# Side-chain choices in a nanobody against a lactose-specific IIa component

Our target is the lactose-specific IIa component of the PTS system from Erysipelotrichales.

Here is its sequence: MKQTKEECVITAAMNIILHAGNARNILRDAGKRIAEGQNMDAIAQQLEEARDSILLAHKAQTDILHEEAEGKHIEVTVLFSHAQDTLMTTQSELFFVETLYELEMNRRK

And here is the starting nanobody: QLQLVETGGGLVKPGGSLRLSCVVSGFDVELHNMAWVRQAPGKELEWVSSISGLFGITYYEDSVKGRFTISTDNAKNTLYLQMSSLKPEDTAVYYCARAIGGGKGGKFIHWGQGTQVTVSS

Every structure and binding effect we discuss is a computed estimate, and only experiments could confirm it.

## L54F

We begin in CDR2 with L54F, numbering sequentially along each chain, and predicted affinity rises. The binder's Leu54 rests against target Leu55. Phenylalanine keeps that partner and also reaches target Ile54, His58 and Gln91. Elsewhere, binder Leu31 picks up target His58, while binder Asn33 loses its hydrogen bond to target Arg51 and binder Ile100 leaves target Leu47. The broad ring probably covers this helical surface more fully than leucine does. This variant becomes the incumbent, the design we build on and compare against.

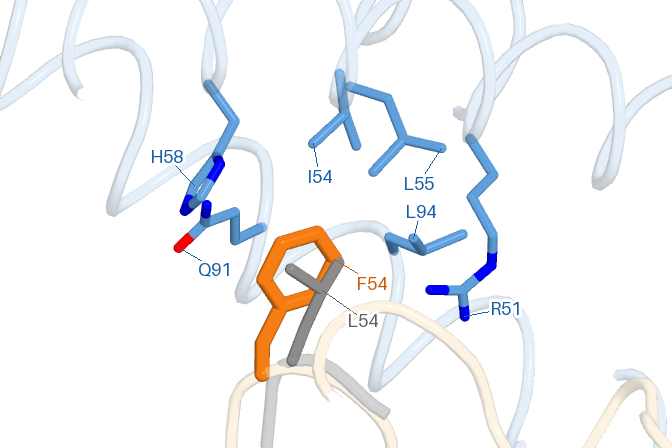
L54F, with the old side chain in gray, the new one in orange, and target residues including Ile54, Leu55, His58 and Gln91 in blue. Each close-up shows one of several predicted models, with close polar atoms joined by dashes; the description keeps to bonds found in a majority of the models.

## G106H

In CDR3, G106H is computed to be unfavorable. Binder Gly106 only grazes target Glu102, and histidine does little more, brushing Glu102 and Met105. Meanwhile, binder Phe54 loses target Leu55. The added bulk seems to disturb the fit without finding a useful partner, so we keep glycine.

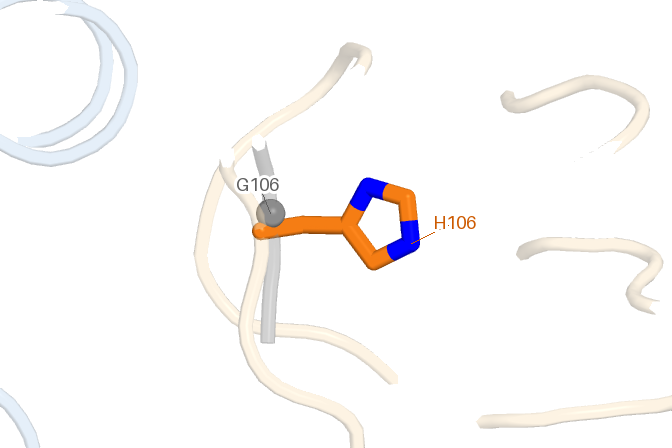
G106H, with no target residue near enough to be drawn.

## G105D

Next door, G105D leaves predicted affinity about where it was. Binder Gly105 skims target Glu102, Met105 and Asn106. Aspartate settles against Glu102 and Asn106 and forms a salt bridge with target Lys109, while binder Ile100 gains target Glu48. Why no benefit? Perhaps placing an acid beside Glu102, and stripping away some of its water, cancels what the salt bridge offers. The incumbent stays.

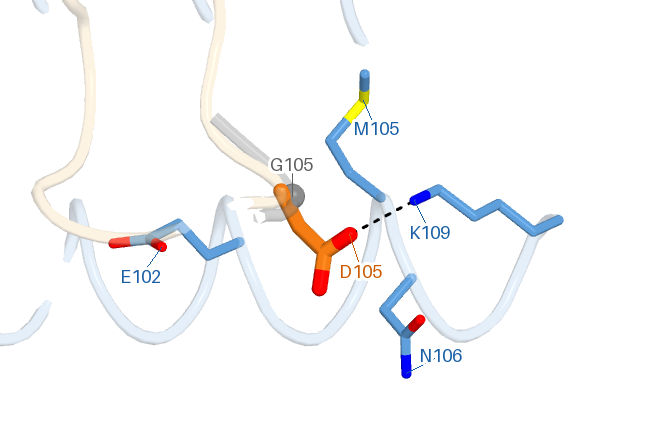
G105D beside target Glu102, Met105, Asn106 and Lys109.

## L31W

Over in CDR1, the L31W variant is inferior by the score. Binder Leu31 hydrogen-bonds through its backbone to target Arg51 and lies against target Leu55 and His58. Tryptophan has the same partners, and the only addition is binder Phe54 meeting target Leu94. These contacts do not explain the decline. Leucine remains.

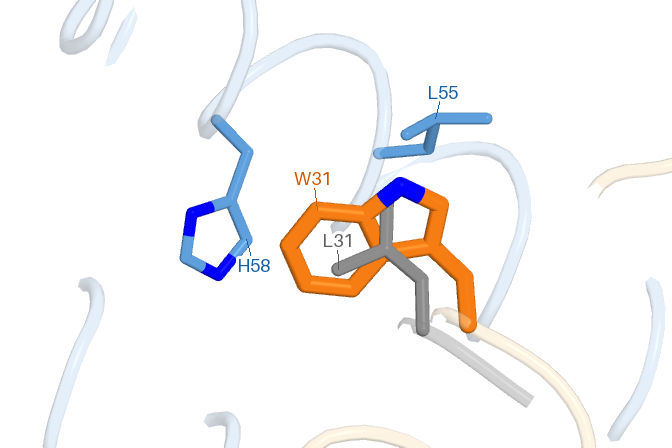
L31W next to target Leu55 and His58.

## N33Y

With N33Y, also in CDR1, predicted affinity falls sharply. Binder Asn33 makes a hydrogen bond to target Glu98, whereas tyrosine merely leans against that residue. Binder Ile100 regains target Leu47, but binder Leu31 loses target His58 and binder Phe55 loses target Gln91. A small amide probably suits this charged spot, where a large ring gives up the hydrogen bond and unsettles the surrounding packing. We keep asparagine.

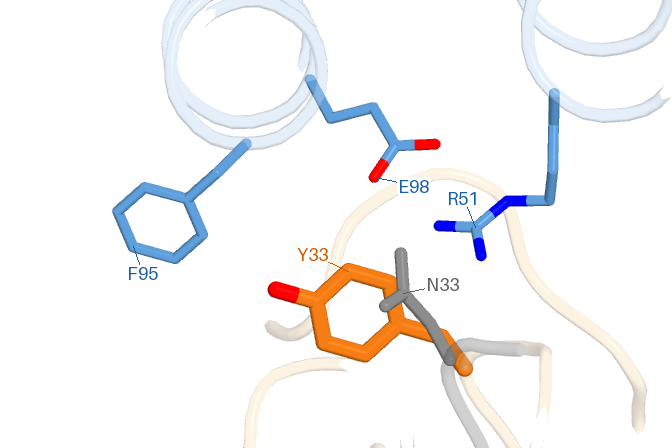
N33Y among target Arg51, Phe95 and Glu98.

## H32Y

The neighboring mutation, H32Y, is computed to be unfavorable. Binder His32 sits against target Arg51, and tyrosine holds that contact while extending to target Leu55. Nothing in these contacts accounts for the result, which reminds us that touching more of the target need not help. Histidine stays.

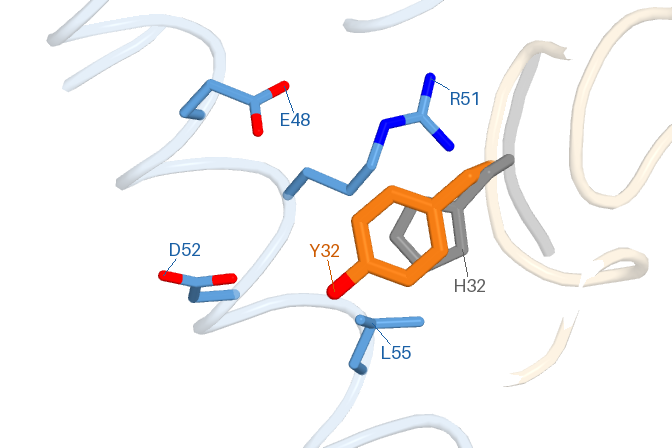
H32Y with target Glu48, Arg51, Asp52 and Leu55.

## F54Y

Back in CDR2, F54Y adds a hydroxyl to the ring, and predicted affinity falls. Binder Phe54 contacts target Ile54, Leu55, His58 and Gln91. Tyrosine retains His58 and Gln91 and finds target Met88, but lets go of the aliphatic pair. Binder Leu31 also loses target His58. Making room for the polar hydroxyl may draw the ring off its hydrophobic partners. We continue with phenylalanine.

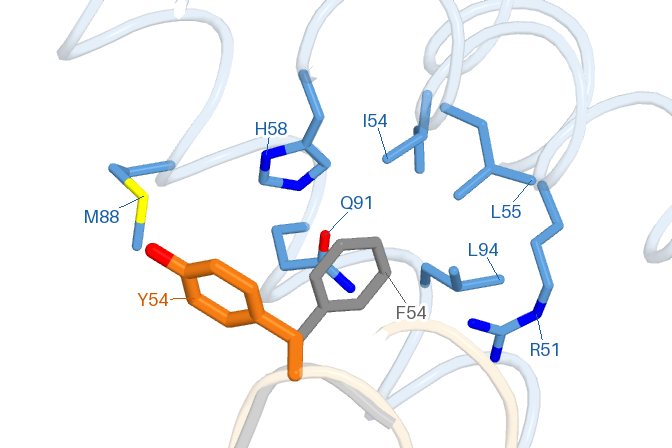
F54Y amid target residues including Ile54, Leu55, His58, Met88 and Gln91.

## R98H

At the base of CDR3, R98H gives a variant that is far inferior by the score. Binder Arg98 forms a salt bridge with target Glu48. With histidine, the complex cannot be modelled reliably, so we have no new contacts to read. Histidine is shorter and mostly uncharged at neutral pH, making loss of the salt bridge a likely cause. Arginine is retained.

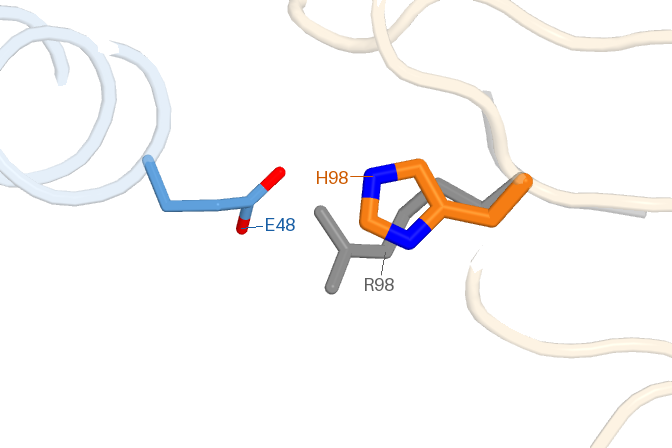
R98H opposite target Glu48.

## F54N

F54N puts a small polar side chain in CDR2, and predicted affinity falls steeply. The binder's phenylalanine spans target Ile54, Leu55, His58 and Gln91, while the asparagine variant has no trustworthy placement on the target. Presumably an amide cannot replace the ring's broad nonpolar face. The incumbent is unchanged.

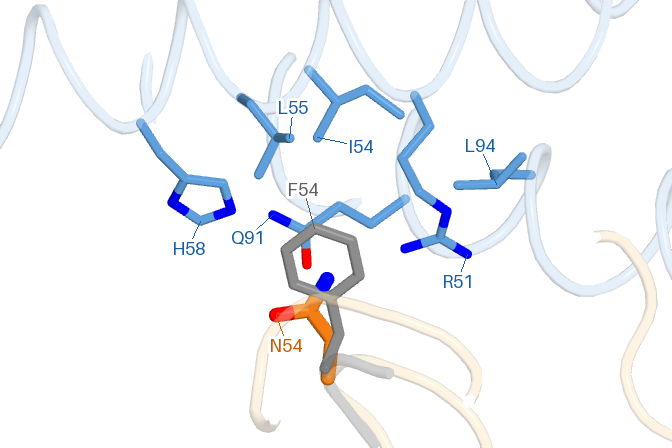
F54N with nearby target residues including Ile54, Leu55, His58 and Gln91.

## K107L

The CDR3 mutation K107L is computed to be strongly unfavorable. Binder Lys107 pairs with target Asp41 in a salt bridge. How the leucine variant would sit is uncertain, but its side chain has no charge to offer an aspartate. As with binder Arg98, we can infer that a long, basic residue matters here, and we keep it.

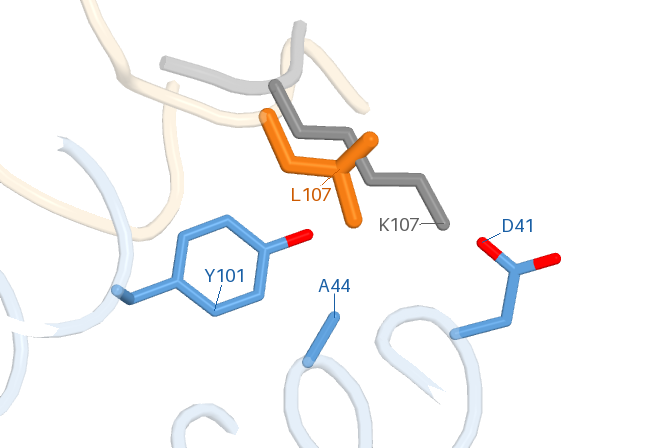
K107L, with the variant laid onto the earlier design's pose, near target Asp41, Ala44 and Tyr101.

## F54I

What about a branched hydrophobic residue in CDR2? F54I is inferior by the score. Binder Phe54 reaches target Ile54, Leu55, His58 and Gln91, and isoleucine holds on to Gln91 alone, although binder Ile100 recovers target Leu47. Leucine also ranks below phenylalanine here, so reach and flat shape appear to matter along with hydrophobicity. Phenylalanine stays.

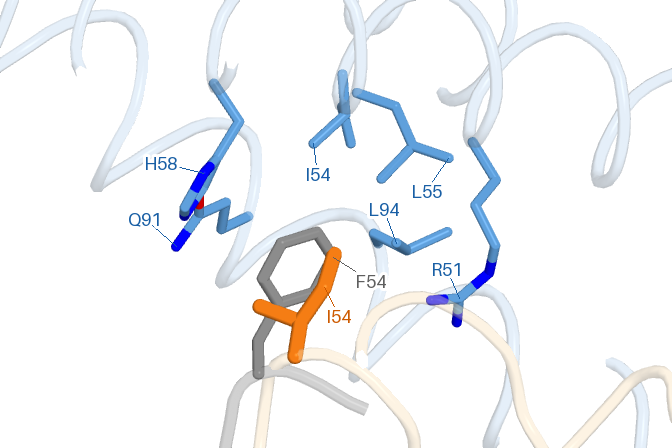
F54I facing target residues including Ile54, Leu55, His58 and Gln91.

## G105Y

G105Y places an aromatic ring in CDR3, and the variant is superior by the score. Where binder Gly105 hardly meets target Glu102, Met105 and Asn106, tyrosine lies against Glu102, Asn106 and Lys109, at the point where the target's helix gives way to a loop. Binder Ile100 gains target Glu48, while binder Phe54 loses target His58.

Aspartate reaches the same target residues without benefit, so the kind of contact probably matters. Even polar side chains have hydrocarbon segments, and a ring can cover them without adding charge. The new incumbent carries L54F and G105Y.

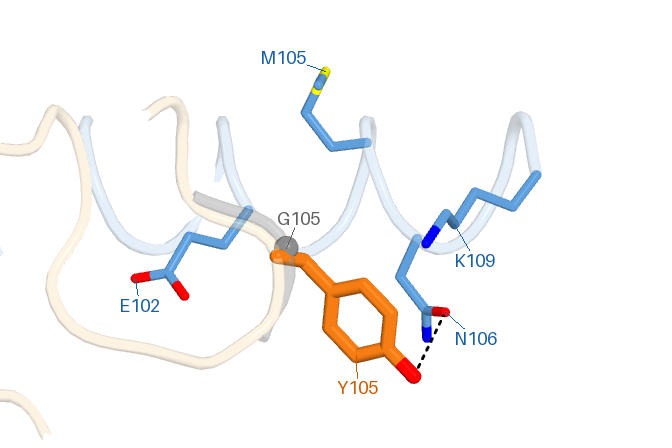
G105Y alongside target Glu102, Met105, Asn106 and Lys109.

## G103A

G103A adds just a methyl group to CDR3, and predicted affinity falls. Both glycine and alanine make a backbone hydrogen bond to target Glu102, so the differences lie elsewhere. Another backbone bond to that glutamate passes from binder Gly102 to binder Lys104, binder Ile100 loses target Tyr101, and binder Ile109 loses target Glu48. Glycine may permit a loop shape that alanine resists, and we retain it.

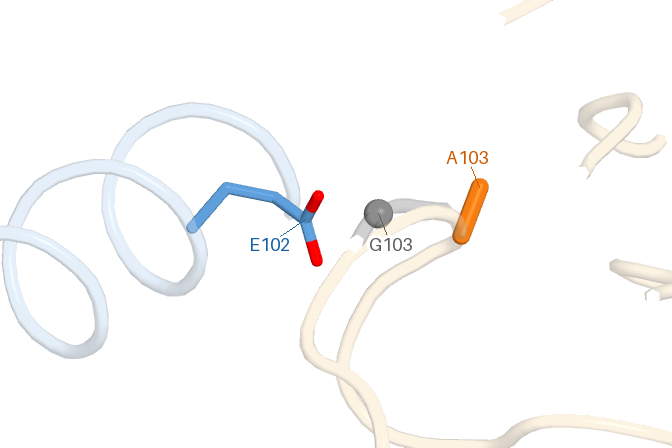
G103A at target Glu102, with the old binder laid onto the new pose.

## Y105F

Removing the hydroxyl with Y105F is computed to be roughly neutral. Phenylalanine contacts target Glu102, Asn106 and Lys109, just as binder Tyr105 does, which suggests that the ring supplies the benefit. Compare binder position 54, where the same hydroxyl carries a cost. With little to choose between the two, Tyr105 stays.

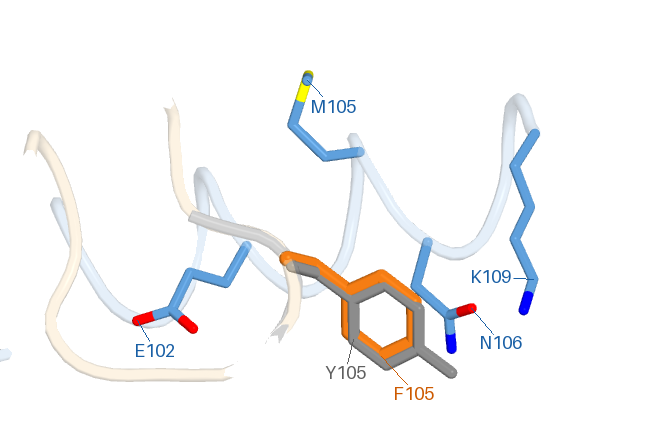
Y105F against target Glu102, Met105, Asn106 and Lys109.

## G101H

For G101H, in CDR3, the computed effect is very unfavorable. Binder Gly101 lightly touches target Glu98 and Glu102, and histidine presses against both, plus target Tyr101. However, a backbone hydrogen bond to target Glu102 moves from binder Gly102 to binder Lys104, and binder Ileu-free contact with target Glu48 through Ile109 is lost. G103A brings those same shifts, so added bulk may be distorting the loop in both cases. We keep glycine.

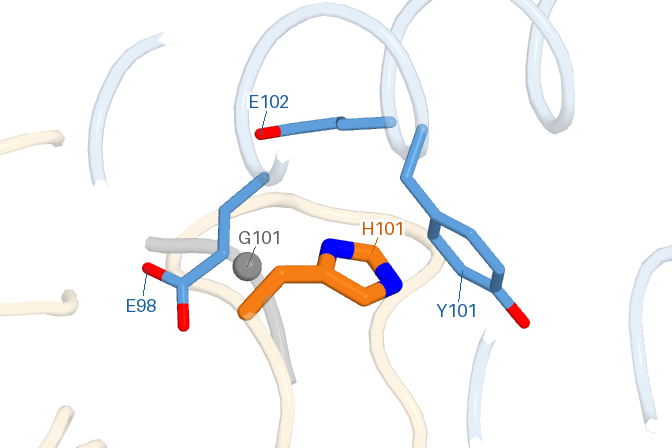
G101H near target Glu98, Tyr101 and Glu102.

## Y59G

Y59G strips a side chain from CDR2, and the variant is far inferior by the score. Binder Tyr59 makes only glancing contact with target Phe95, yet without it no dependable binding arrangement emerges. So light a contact hardly explains so large a loss. The tyrosine may support the nanobody's own structure, or glycine may loosen the backbone. Tyrosine remains.

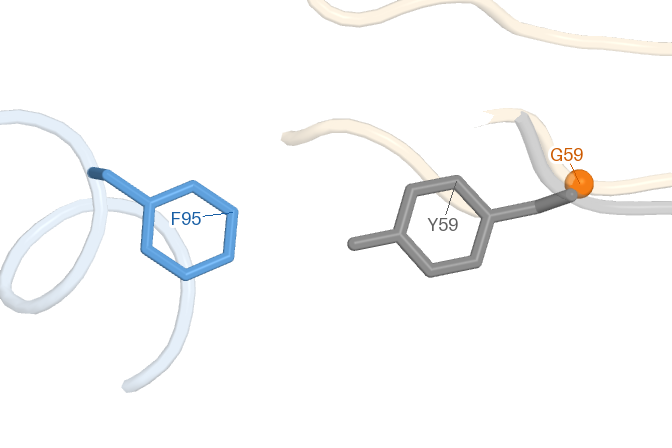
Y59G beside target Phe95.

## Y105A

When Y105A trims the CDR3 ring to a methyl group, predicted affinity falls. Alanine still meets target Glu102 and Asn106, but lacks the contact that binder Tyr105 makes with target Lys109. Together with the aspartate and phenylalanine variants, this points to the value of an aromatic surface that extends as far as the lysine. The incumbent stands.

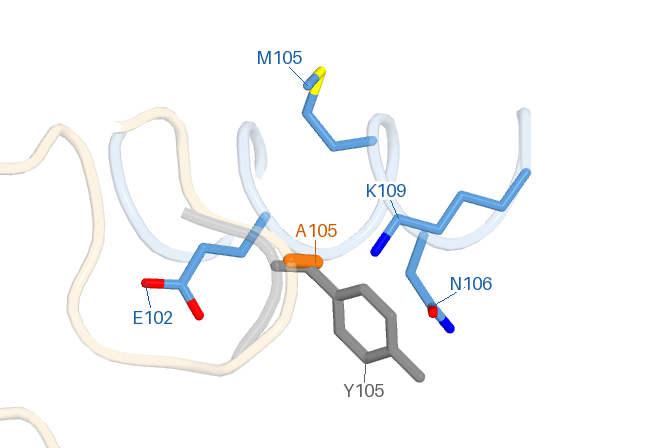
Y105A with target Glu102, Met105, Asn106 and Lys109.

## G102H

G102H replaces another CDR3 glycine and is computed to be favorable. Binder Gly102 offers a backbone hydrogen bond to target Glu102. Histidine preserves it, nestles against target Phe95 and Glu98, and hydrogen-bonds to the backbone of Phe95. Further off, binder Asn33 regains its hydrogen bond to target Arg51, binder Phe54 recovers target His58, and binder Gly106 adds a backbone bond to target Glu102.

Unlike binder positions 101 and 106, this one appears to give histidine both room and a hydrogen-bonding partner. The variant becomes the incumbent.

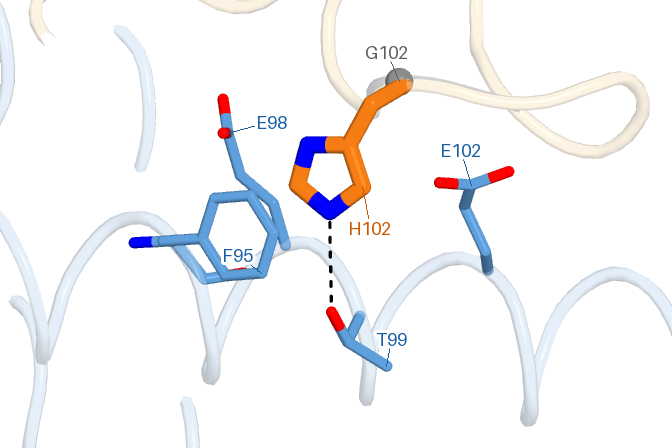
G102H among target Phe95, Glu98, Thr99 and Glu102.

## L54F, G102H and G105Y together

The best design overall carries these three mutations. It is far superior to the start by the score, and its interface is predicted with confidence.

Here is its sequence: QLQLVETGGGLVKPGGSLRLSCVVSGFDVELHNMAWVRQAPGKELEWVSSISGFFGITYYEDSVKGRFTISTDNAKNTLYLQMSSLKPEDTAVYYCARAIGHGKYGKFIHWGQGTQVTVSS

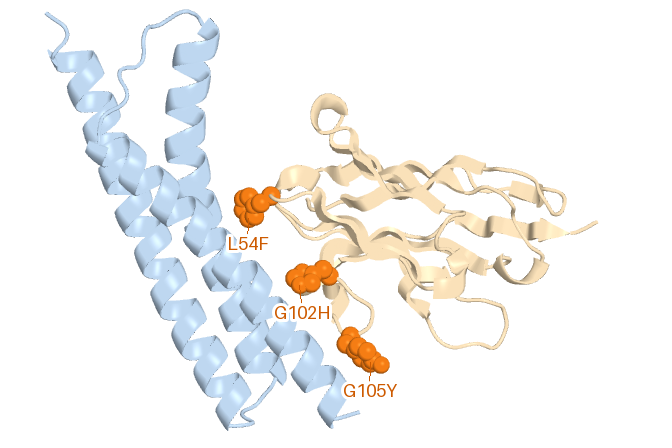
The whole final complex, with the target in pale blue, the binder in pale orange, and side chains that differ from the start as orange spheres.

So what does this target want? Across its mostly helical site, the predictions favor rings in particular places. At binder position 54, phenylalanine suits the patch around target Ile54, Leu55, His58 and Gln91 better than leucine, isoleucine, tyrosine or asparagine. Binder position 105 takes tyrosine or phenylalanine about equally well. At binder position 102, histidine combines packing with a hydrogen bond at target Phe95, which binder Phe55, Ile57 and Tyr59 also contact.

The predictions also favor keeping the polar anchors: binder Arg98 and Lys107 opposite target Glu48 and Asp41, the small amide of binder Asn33 between target Arg51 and Glu98, and the CDR3 backbone around target Glu102.

They argue against removing those positive charges, replacing binder Gly101, Gly103 or Gly106 with the larger residues tried, putting bigger aromatics at binder positions 31 to 33, or cutting binder Tyr59 down to glycine. In these models, a new contact tends to help when its chemistry suits the site and the main anchors stay in place.